# Design review of a nanobody against NifW

The starting design is a 119-residue nanobody (VHH) modelled against a mostly helical face of NifW, the nitrogenase-stabilizing/protective protein from Gammaproteobacteria. All structures and binding outcomes here are computational estimates, and none has been measured.

Target sequence: MSFEEEMEDLESAEDFLQYFQLDYVPSVVHVNRLHILQRFHDYLQKAADEMPEHEPAKRAIYSKLLMRAYQDFVESDAQTEKVFKVFAMGELSQTAFVSLSDIKT

Starting design: EVQLVESGGGLVQAGGSLRLFCAASGFTSDTPLEAWLRQAPGKRREWVALILDSGTTNYAKSVKDRFTISRDNAKNTVSLQMNSLKPEDTAIYFCAKIDFDGPTIVYSWGQGTQVTVSS

Folding the sequences together gives this model.
């Protein structure tokens, strides 16, 4: 049975990442589920003319393109988290000053 | 650009062994997939062995348990140990790298090295 036939049973981004045994950050995938899958399919479409017919090589290429699709959202999530941390530090500093006066000062 | 040079081919008697080497030069991106292919006279080129960035290997059924693909990252070389050679293993052997520039697949392979197995 080909890996493409096995993939027919997969639904979520997590299913695909687990099928290819790729490491991932669950929070990134949870937030970006549909976008990761859309990006993966876009990358497969772009690679179609260069895809080898040899199934093990094709499977390895699929795995690399899925990882790339996921990694695109790691960078985006890191940028978003950086902005939230700056905002939260401003709020935390006001709260922490009041709350930490007994502990840190 | 990656340049690949195969070596170690030659004439060997059936049942013998050879070790092929693939030396890579030039700049590769991340962790390319590396492979050996072969082409016998009058036949289509076929995949022989594949090694993933994880170290996982895959072999054509006809060579499984006789051939071993290995990678030496320190020397930037890939090798193919061929044992129990048969006349049907006679072919030009090519090493290949499958690399990526973003989502774009970039293939590289060398000029090949001849392996001839006499009965």
């Amino acid at each position: 049975m080909s890996f493409e036939e096995e993939m027919e049973d997969l639904e979520s981004a997590e299913d695909f990442l687990q099928y290819f045994q790729l490491d991932y950050v669950p929070s990134v995938v949870h937030v970006n589920r549909l976008h990761i899958l859309q990006r993966f399919h876009d990358y497969l479409q772009k690679a179609a003319d260069e895809m080898p017919e040899h199934e093990p090589a094709k499977r390895a290429i699929y795995s690399k393109l899925l990882m790339r699709a996921y990694q695109d959202f790691v960078e985006s999530d890191a940028q978003t988290e950086k902005v939230f941390k700056v905002f939260a530090m401003g709020e935390l500093s006001q709260t922490a000053f009041v709350s930490l006066s007994d502990i840190k000062t | 650009e990656v340049q690949l040079v195969e070596s170690g081919g030659g004439l060997v008697q059936a049942g013998g062994s050879l070790r092929l080497f693939c030396a890579a030069s030039g700049f590769t991106s991340d962790t390319p997939l590396e492979a050996w292919l072969r082409q016998a006279p009058g036949k289509r080129r076929e995949w022989v062995a594949l090694i993933l960035d994880s170290g996982t290997t895959n072999y054509a059924k006809s060579v499984k348990d006789r051939f071993t693909i290995s990678r030496d990252n320190a020397k930037n070389t890939v090798s193919l140990q061929m044992n129990s050679l048969k006349p049907e293993d006679t072919a030009i052997y090519f090493c290949a790298k499958i690399d990526f520039d973003g989502p774009t697949i970039v293939y590289s392979w060398g000029q090949g090295t001849q392996v001839t197995v006499s009965s």

Numbering is sequential along each chain and follows no antibody scheme. In CDR3, binder I98, F100 and I105 gather around target I61. F100 also lies against target K64 and L65, and I105 against target A47 and E50. Binder P103 rests on target Y43, while binder Y107 leans on target E50 and hydrogen bonds to its backbone.

In CDR1, T31 hydrogen bonds to target K64, and L33 covers target A60 and I61. In CDR2, D53 forms a salt bridge with target K64, and N58 touches target P56. Framework W47 sits against target H54 and A57. This design is the first baseline, the best design so far against which each variant is built and compared.

1. In the D53->Y/F100->Y/I105->V variant, the binder's predicted hold on the target is weaker. The substitutions remove the charge paired with target K64, add a hydroxyl to the ring beside target I61 and L65, and shorten the side chain over target A47. The variant has no reliable pose, and these effects cannot be separated.

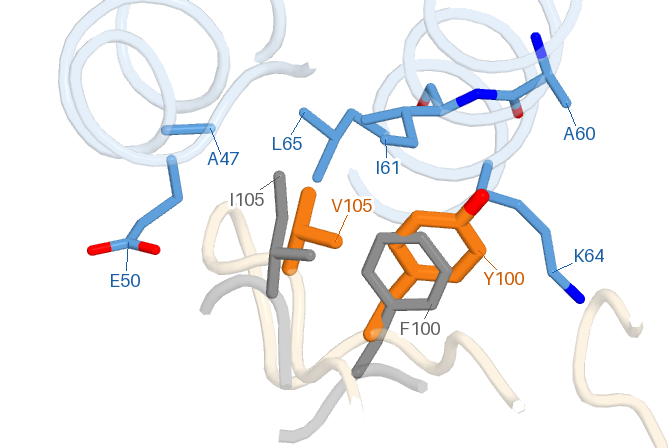
F100->Y and I105->V laid onto the baseline pose near target A47, E50, I61 and L65, with old side chains gray, new ones orange and target residues blue. These views use one predicted model apiece and draw its polar contacts as dashes; the text follows the consensus of the predictions, so the two can differ.

2. With T31->D/I98->Y/P103->Y, binding is expected to decrease relative to the baseline. The original residues meet target K64, I61 and Y43, respectively, and their replacements cannot be placed with confidence. The bulky tyrosines may crowd the interface, though no single substitution can be blamed.

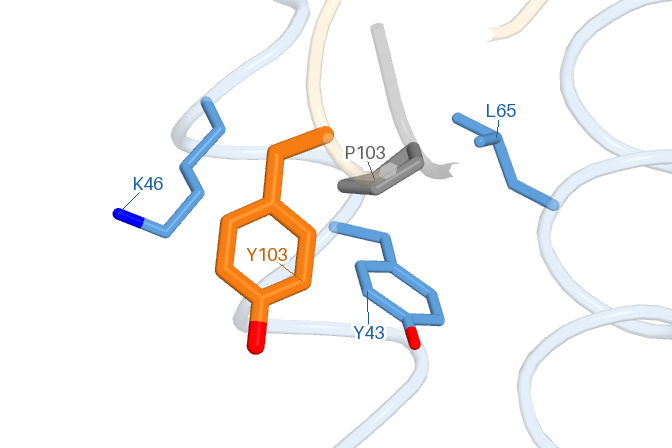
P103->Y beside target Y43, K46 and L65.

3. Swapping in G102->K is predicted to leave the nanobody a weaker binder. The glycine only grazes target R68, and the variant finds no dependable pose. In this setting, lysine may bring like charges together or restrict the turn of CDR3.

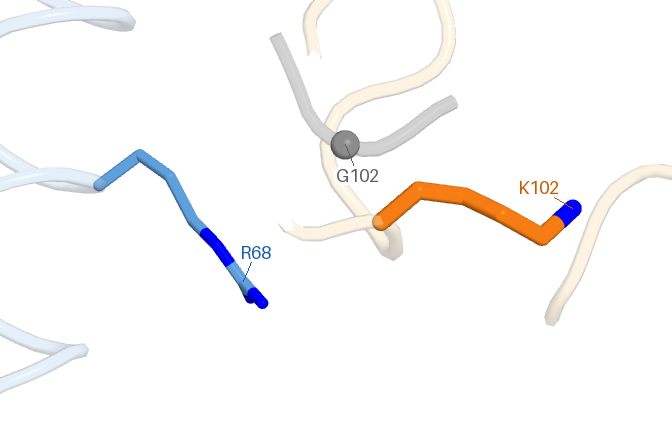
G102->K beside target R68.

4. In the F100->G variant, the modelled hold on NifW is weaker. Glycine removes the ring that lies across target I61, K64 and L65, and the binder's placement becomes uncertain. Loss of buried hydrophobic surface is a likely cause, perhaps compounded by a more flexible loop.

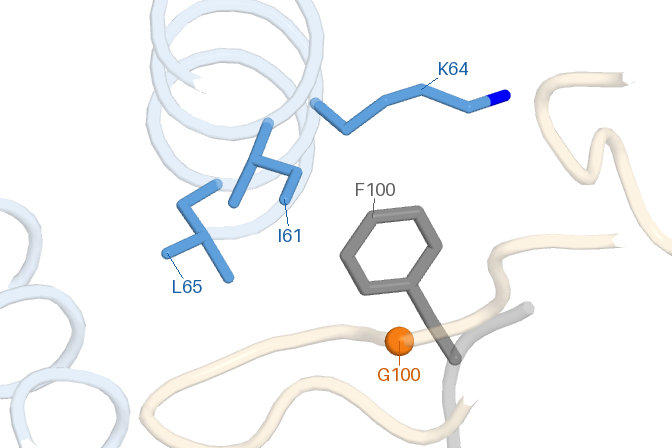
F100->G laid onto the baseline pose, with target I61, K64 and L65.

5. Once P103->D is introduced, binding is expected to fall below the baseline. Proline offers target Y43 a nonpolar ring and constrains the CDR3 backbone, whereas aspartate is charged and less constrained. Either difference could matter, but there is no trustworthy pose to show which.

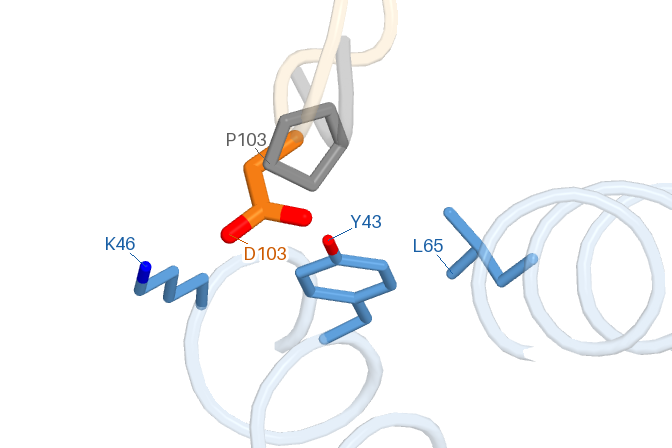
P103->D laid onto the baseline pose, with target Y43, K46 and L65.

6. Swapping in P32->L/V106->K/Y107->W is predicted to make the nanobody a far stronger binder. Binder L32 reaches target I61 and K64, where proline has no steady contact. Binder W107 keeps the packing and backbone hydrogen bond at target E50 and extends its larger ring to target P52. Position 106 makes no consistent contact before or after.

The pose shifts: binder L33 trades target A60 for A57, binder F100 gains target Y43, and binder T31 loses its hydrogen bonds to target K64. Added nonpolar packing plausibly explains the gain, although this variant cannot divide the credit. All three substitutions enter the baseline.

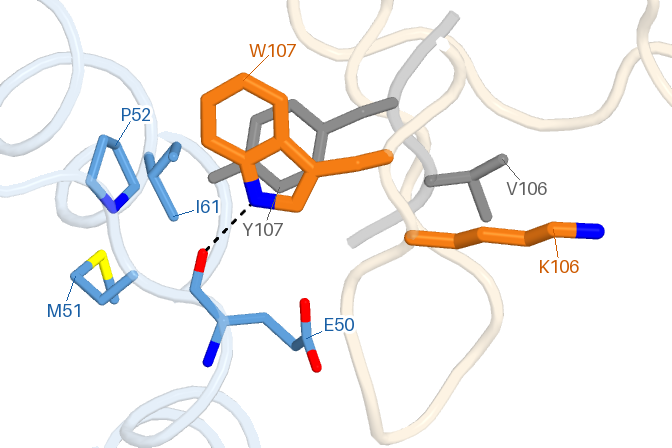
Y107->W and V106->K, with target E50, M51, P52 and I61.

7. In the N58->W variant, the predicted hold is essentially unchanged. Tryptophan keeps the contact with target P56 and adds target H54, while the baseline's salt bridge between binder D30 and target R68 disappears. The gain and loss may offset each other, and N58 stays.

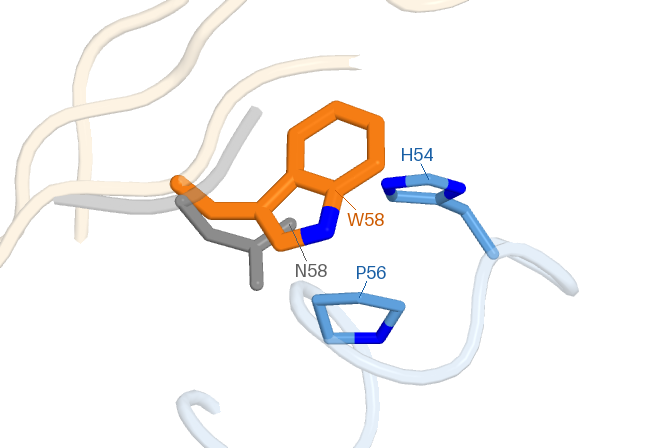
N58->W beside target H54 and P56.

8. With F100->H, binding is expected to drop far below the baseline. Histidine still lies against target Y43 and R68 and adds hydrogen bonds to target Y43 and D72, but it leaves target L65. The pose shifts, bringing new contacts elsewhere while binder L33, L50 and L52 lose target A57, P56 and A60, respectively. Polar bonds appear to be a poor exchange for phenylalanine's hydrophobic fit.

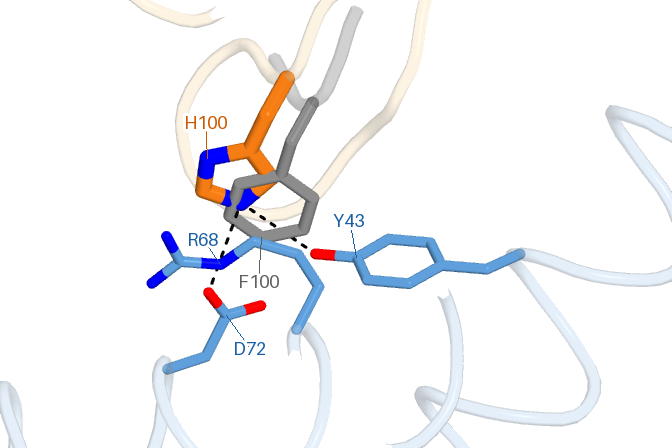
F100->H with target Y43, R68 and D72, the old binder laid onto the new pose.

9. Swapping in F100->P is predicted to give a weaker binder. Proline retains none of the steady packing on target Y43, L65 and R68. The backbone of binder G102 gains a hydrogen bond to target R68, while binder D30 loses its salt bridge there. As with glycine, the position probably lacks the reach that phenylalanine supplies.

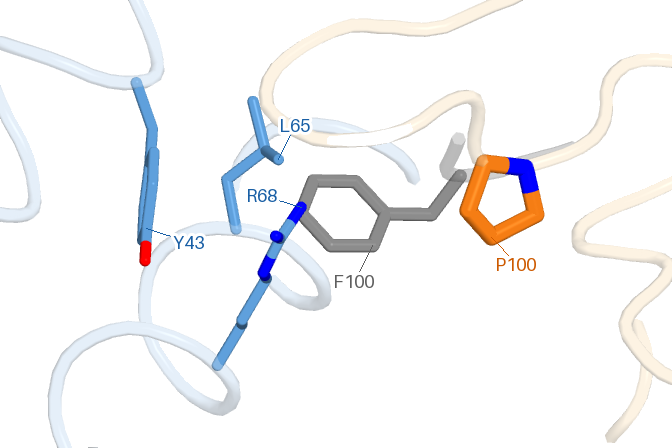
F100->P with target Y43, L65 and R68.

10. In the L33->V/L50->K/F100->E variant, the computed hold is far weaker. In the baseline, binder L33 and L50 share target A57, L50 also covers target P56, and binder F100 lies on target Y43, L65 and R68. No convincing pose emerges for the variant. Putting charges at two hydrophobic packing sites is a plausible cost, though the shorter valine may contribute.

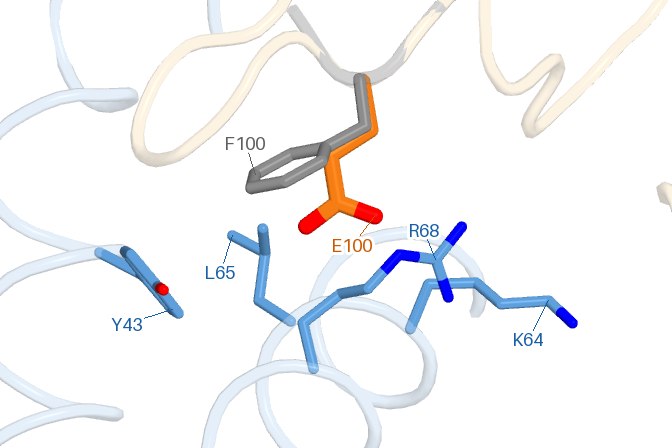
F100->E laid onto the baseline pose, with target Y43, K64, L65 and R68.

11. With L32->Y, binding is expected to stay about level with the baseline. Tyrosine keeps target K64 and exchanges target I61 for A60, where it also hydrogen bonds to the backbone. Binder F100 and I105 gain packing, but binder I98 leaves target I61, and binder D30 and D53 lose their salt bridges. The changes seem to balance, and L32 stays.

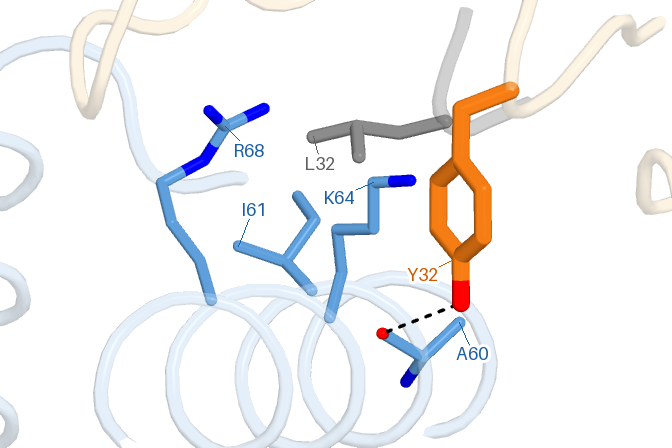
L32->Y beside target A60, I61, K64 and R68.

12. Swapping in L50->H/I98->N/F100->N is predicted to leave a far weaker binder. Polar groups replace hydrophobic side chains that together cover target Y43, P52, P56, A57, I61, L65 and R68. The new contacts cannot be assigned reliably, but burying these groups probably costs more in lost hydration than the surface repays.

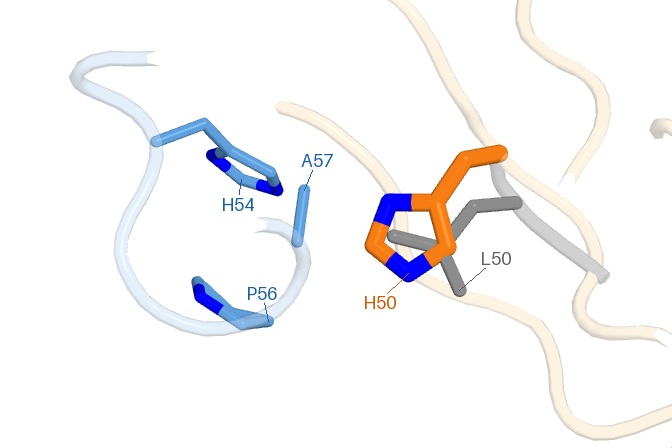
L50->H beside target H54, P56 and A57.

13. In the G102->K variant, now made on the current baseline, the predicted hold is stronger. Glycine has no steady contact here, whereas lysine forms a salt bridge with target D72. Binder W47 also gains target P52. The same substitution is unfavorable in variant 3, so the pose adopted in variant 6 may be what brings the acidic partner within reach. K102 is carried forward.

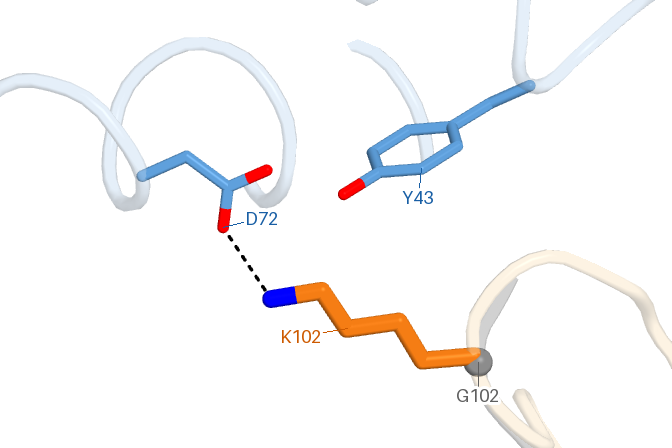
G102->K beside target Y43 and D72.

14. Once L32->F/P103->Y/W107->A is introduced, binding is expected to decrease sharply. Binder F32 adds target A60, but binder A107 gives up the packing on target E50 and P52, leaving only a backbone hydrogen bond to E50. Binder Y103 keeps target K46 and loses target Y43, which binder F100 also leaves. The bridge from binder K102 to target D72 breaks too. These losses across CDR3 probably outweigh the added contacts.

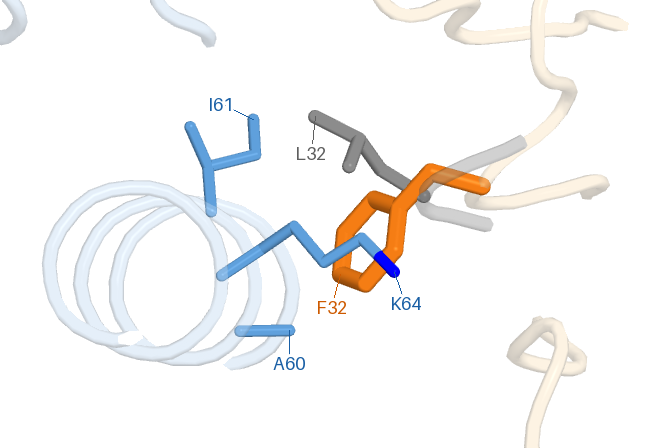
L32->F beside target A60, I61 and K64.

15. Swapping in L33->V/I98->L/T104->D is predicted to produce a far weaker binder. Binder V33 loses target A57 and only brushes I61, while binder L98 moves from target P52 and I61 to A47. As the pose shifts, binder D104 and K102 gain salt bridges to target K46 and E75, respectively. However, binder L50 and N58 leave target P56, and binder F100 leaves target L65. The new charge pairs apparently cannot compensate for the disturbed packing.

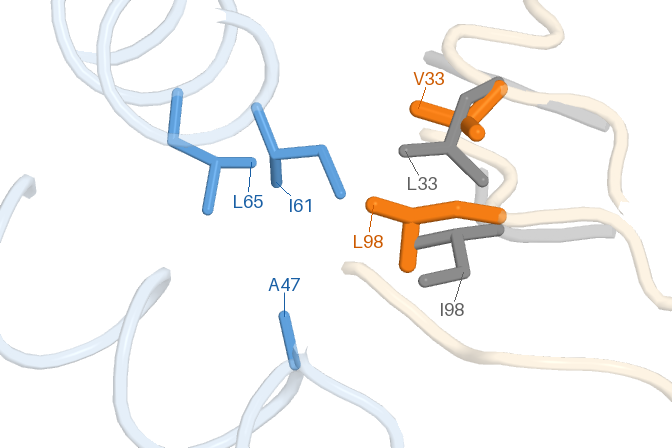
I98->L and L33->V with target A47, I61 and L65, the old binder laid onto the new pose.

16. In the W107->Y variant, the modelled hold is weaker. Tyrosine preserves the packing and backbone hydrogen bond at target E50, but neither it nor binder W47 reaches target P52. This reversal isolates one part of variant 6 and suggests that tryptophan's advantage lies in covering that proline.

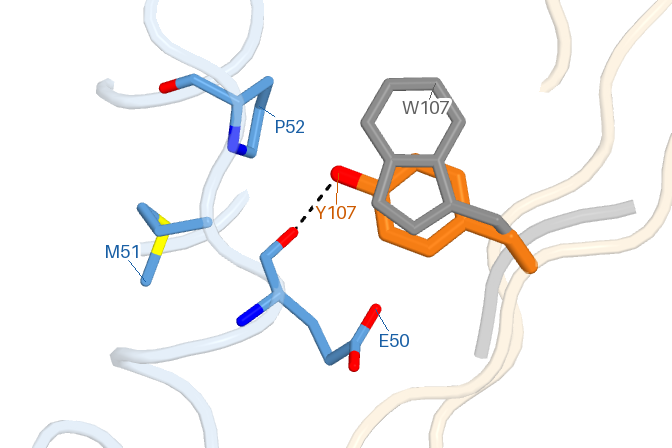
W107->Y beside target E50, M51 and P52.

17. With L32->V/K102->F/P103->F, binding is expected to decrease relative to the baseline. Binder V32 adds target A60, binder F102 trades the salt bridge with target D72 for a backbone hydrogen bond to target R68, and binder F103 keeps target Y43 but loses K46. Binder D30 and F100 gain target K64, while F100 leaves target Y43 and binder W47 leaves target P52. The missing bridge is a plausible contributor, given variant 13, but is not isolated here.

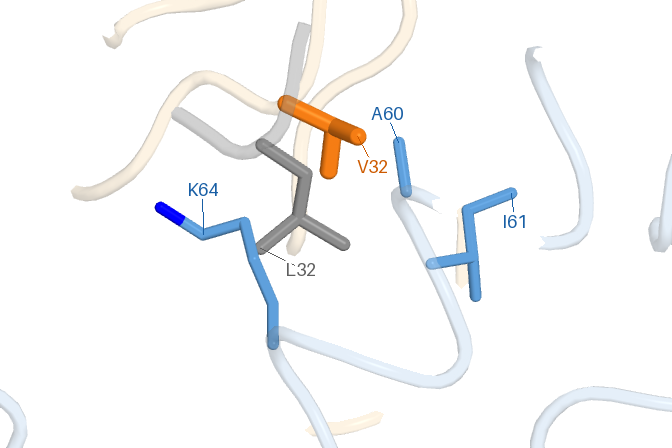
L32->V beside target A60, I61 and K64.

18. Swapping in L50->W is predicted to make the nanobody a stronger binder. Tryptophan retains target P56 and A57 and extends to A60. These small residues probably leave a shallow nonpolar surface that suits a broad ring. Binder L52 gains target K64, while binder N58 and I105 lose target P56 and I61, respectively. W50 joins the baseline.

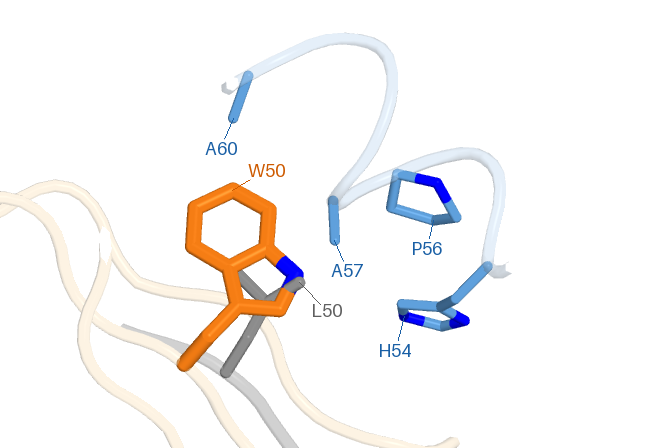
L50->W beside target H54, P56, A57 and A60.

19. In the L33->R variant, the predicted hold is far weaker. Leucine sits against target A57 and I61, and with arginine the binder has no well-defined placement. A long, charged side chain is probably hard to accommodate on this nonpolar patch.

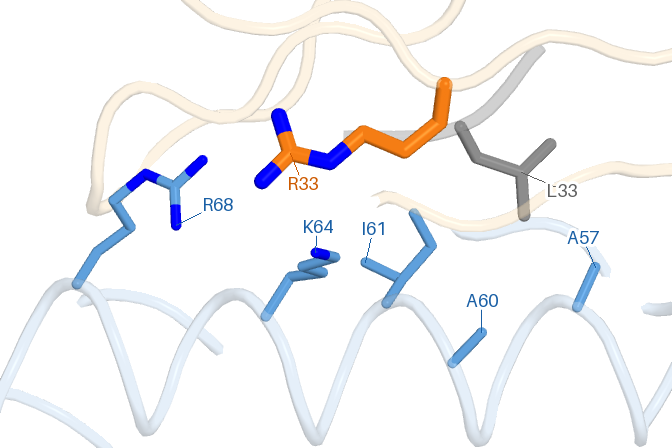
L33->R laid onto the baseline pose, with target A57, A60, I61, K64 and R68.

The best design overall is variant 18, which carries P32->L/L50->W/G102->K/V106->K/Y107->W. Its interface is modelled with confidence, and its predicted binding is far stronger than that of the start.

Final design: EVQLVESGGGLVQAGGSLRLFCAASGFTSDTLLEAWLRQAPGKRREWVAWILDSGTTNYAKSVKDRFTISRDNAKNTVSLQMNSLKPEDTAIYFCAKIDFDKPTIKWSWGQGTQVTVSS

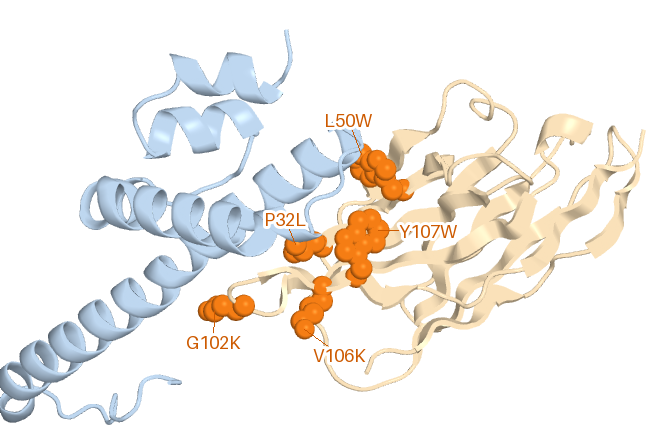
The final complex, with NifW pale blue, the binder pale orange and the side chains that differ from the start as orange spheres.

The predictions favor broad hydrophobic coverage of target P52, P56, A57, A60, I61 and L65. Binder L32, L33 and I98 supply aliphatic side chains around target I61, with tyrosine about as good at position 32. Binder position 100 favors phenylalanine against target Y43, L65 and R68, since glycine, proline and histidine each fare worse alone. Tryptophan is favored at binder position 50, over target P56, A57 and A60, and at 107, over target E50 and P52. Its extra bulk brings no clear benefit at binder position 58.

Around that packing, the preferred model pairs binder D30 with target R68, binder D53 with target K64, and binder K102 with target D72. Only the lysine is tested alone, and its benefit depends on the rest of the design. The predictions also favor keeping binder P103 against target Y43. They argue against charged or polar replacements in the hydrophobic center, smaller side chains at binder positions 100 and 107, and new hydrogen bonds or salt bridges that come at the expense of the central packing.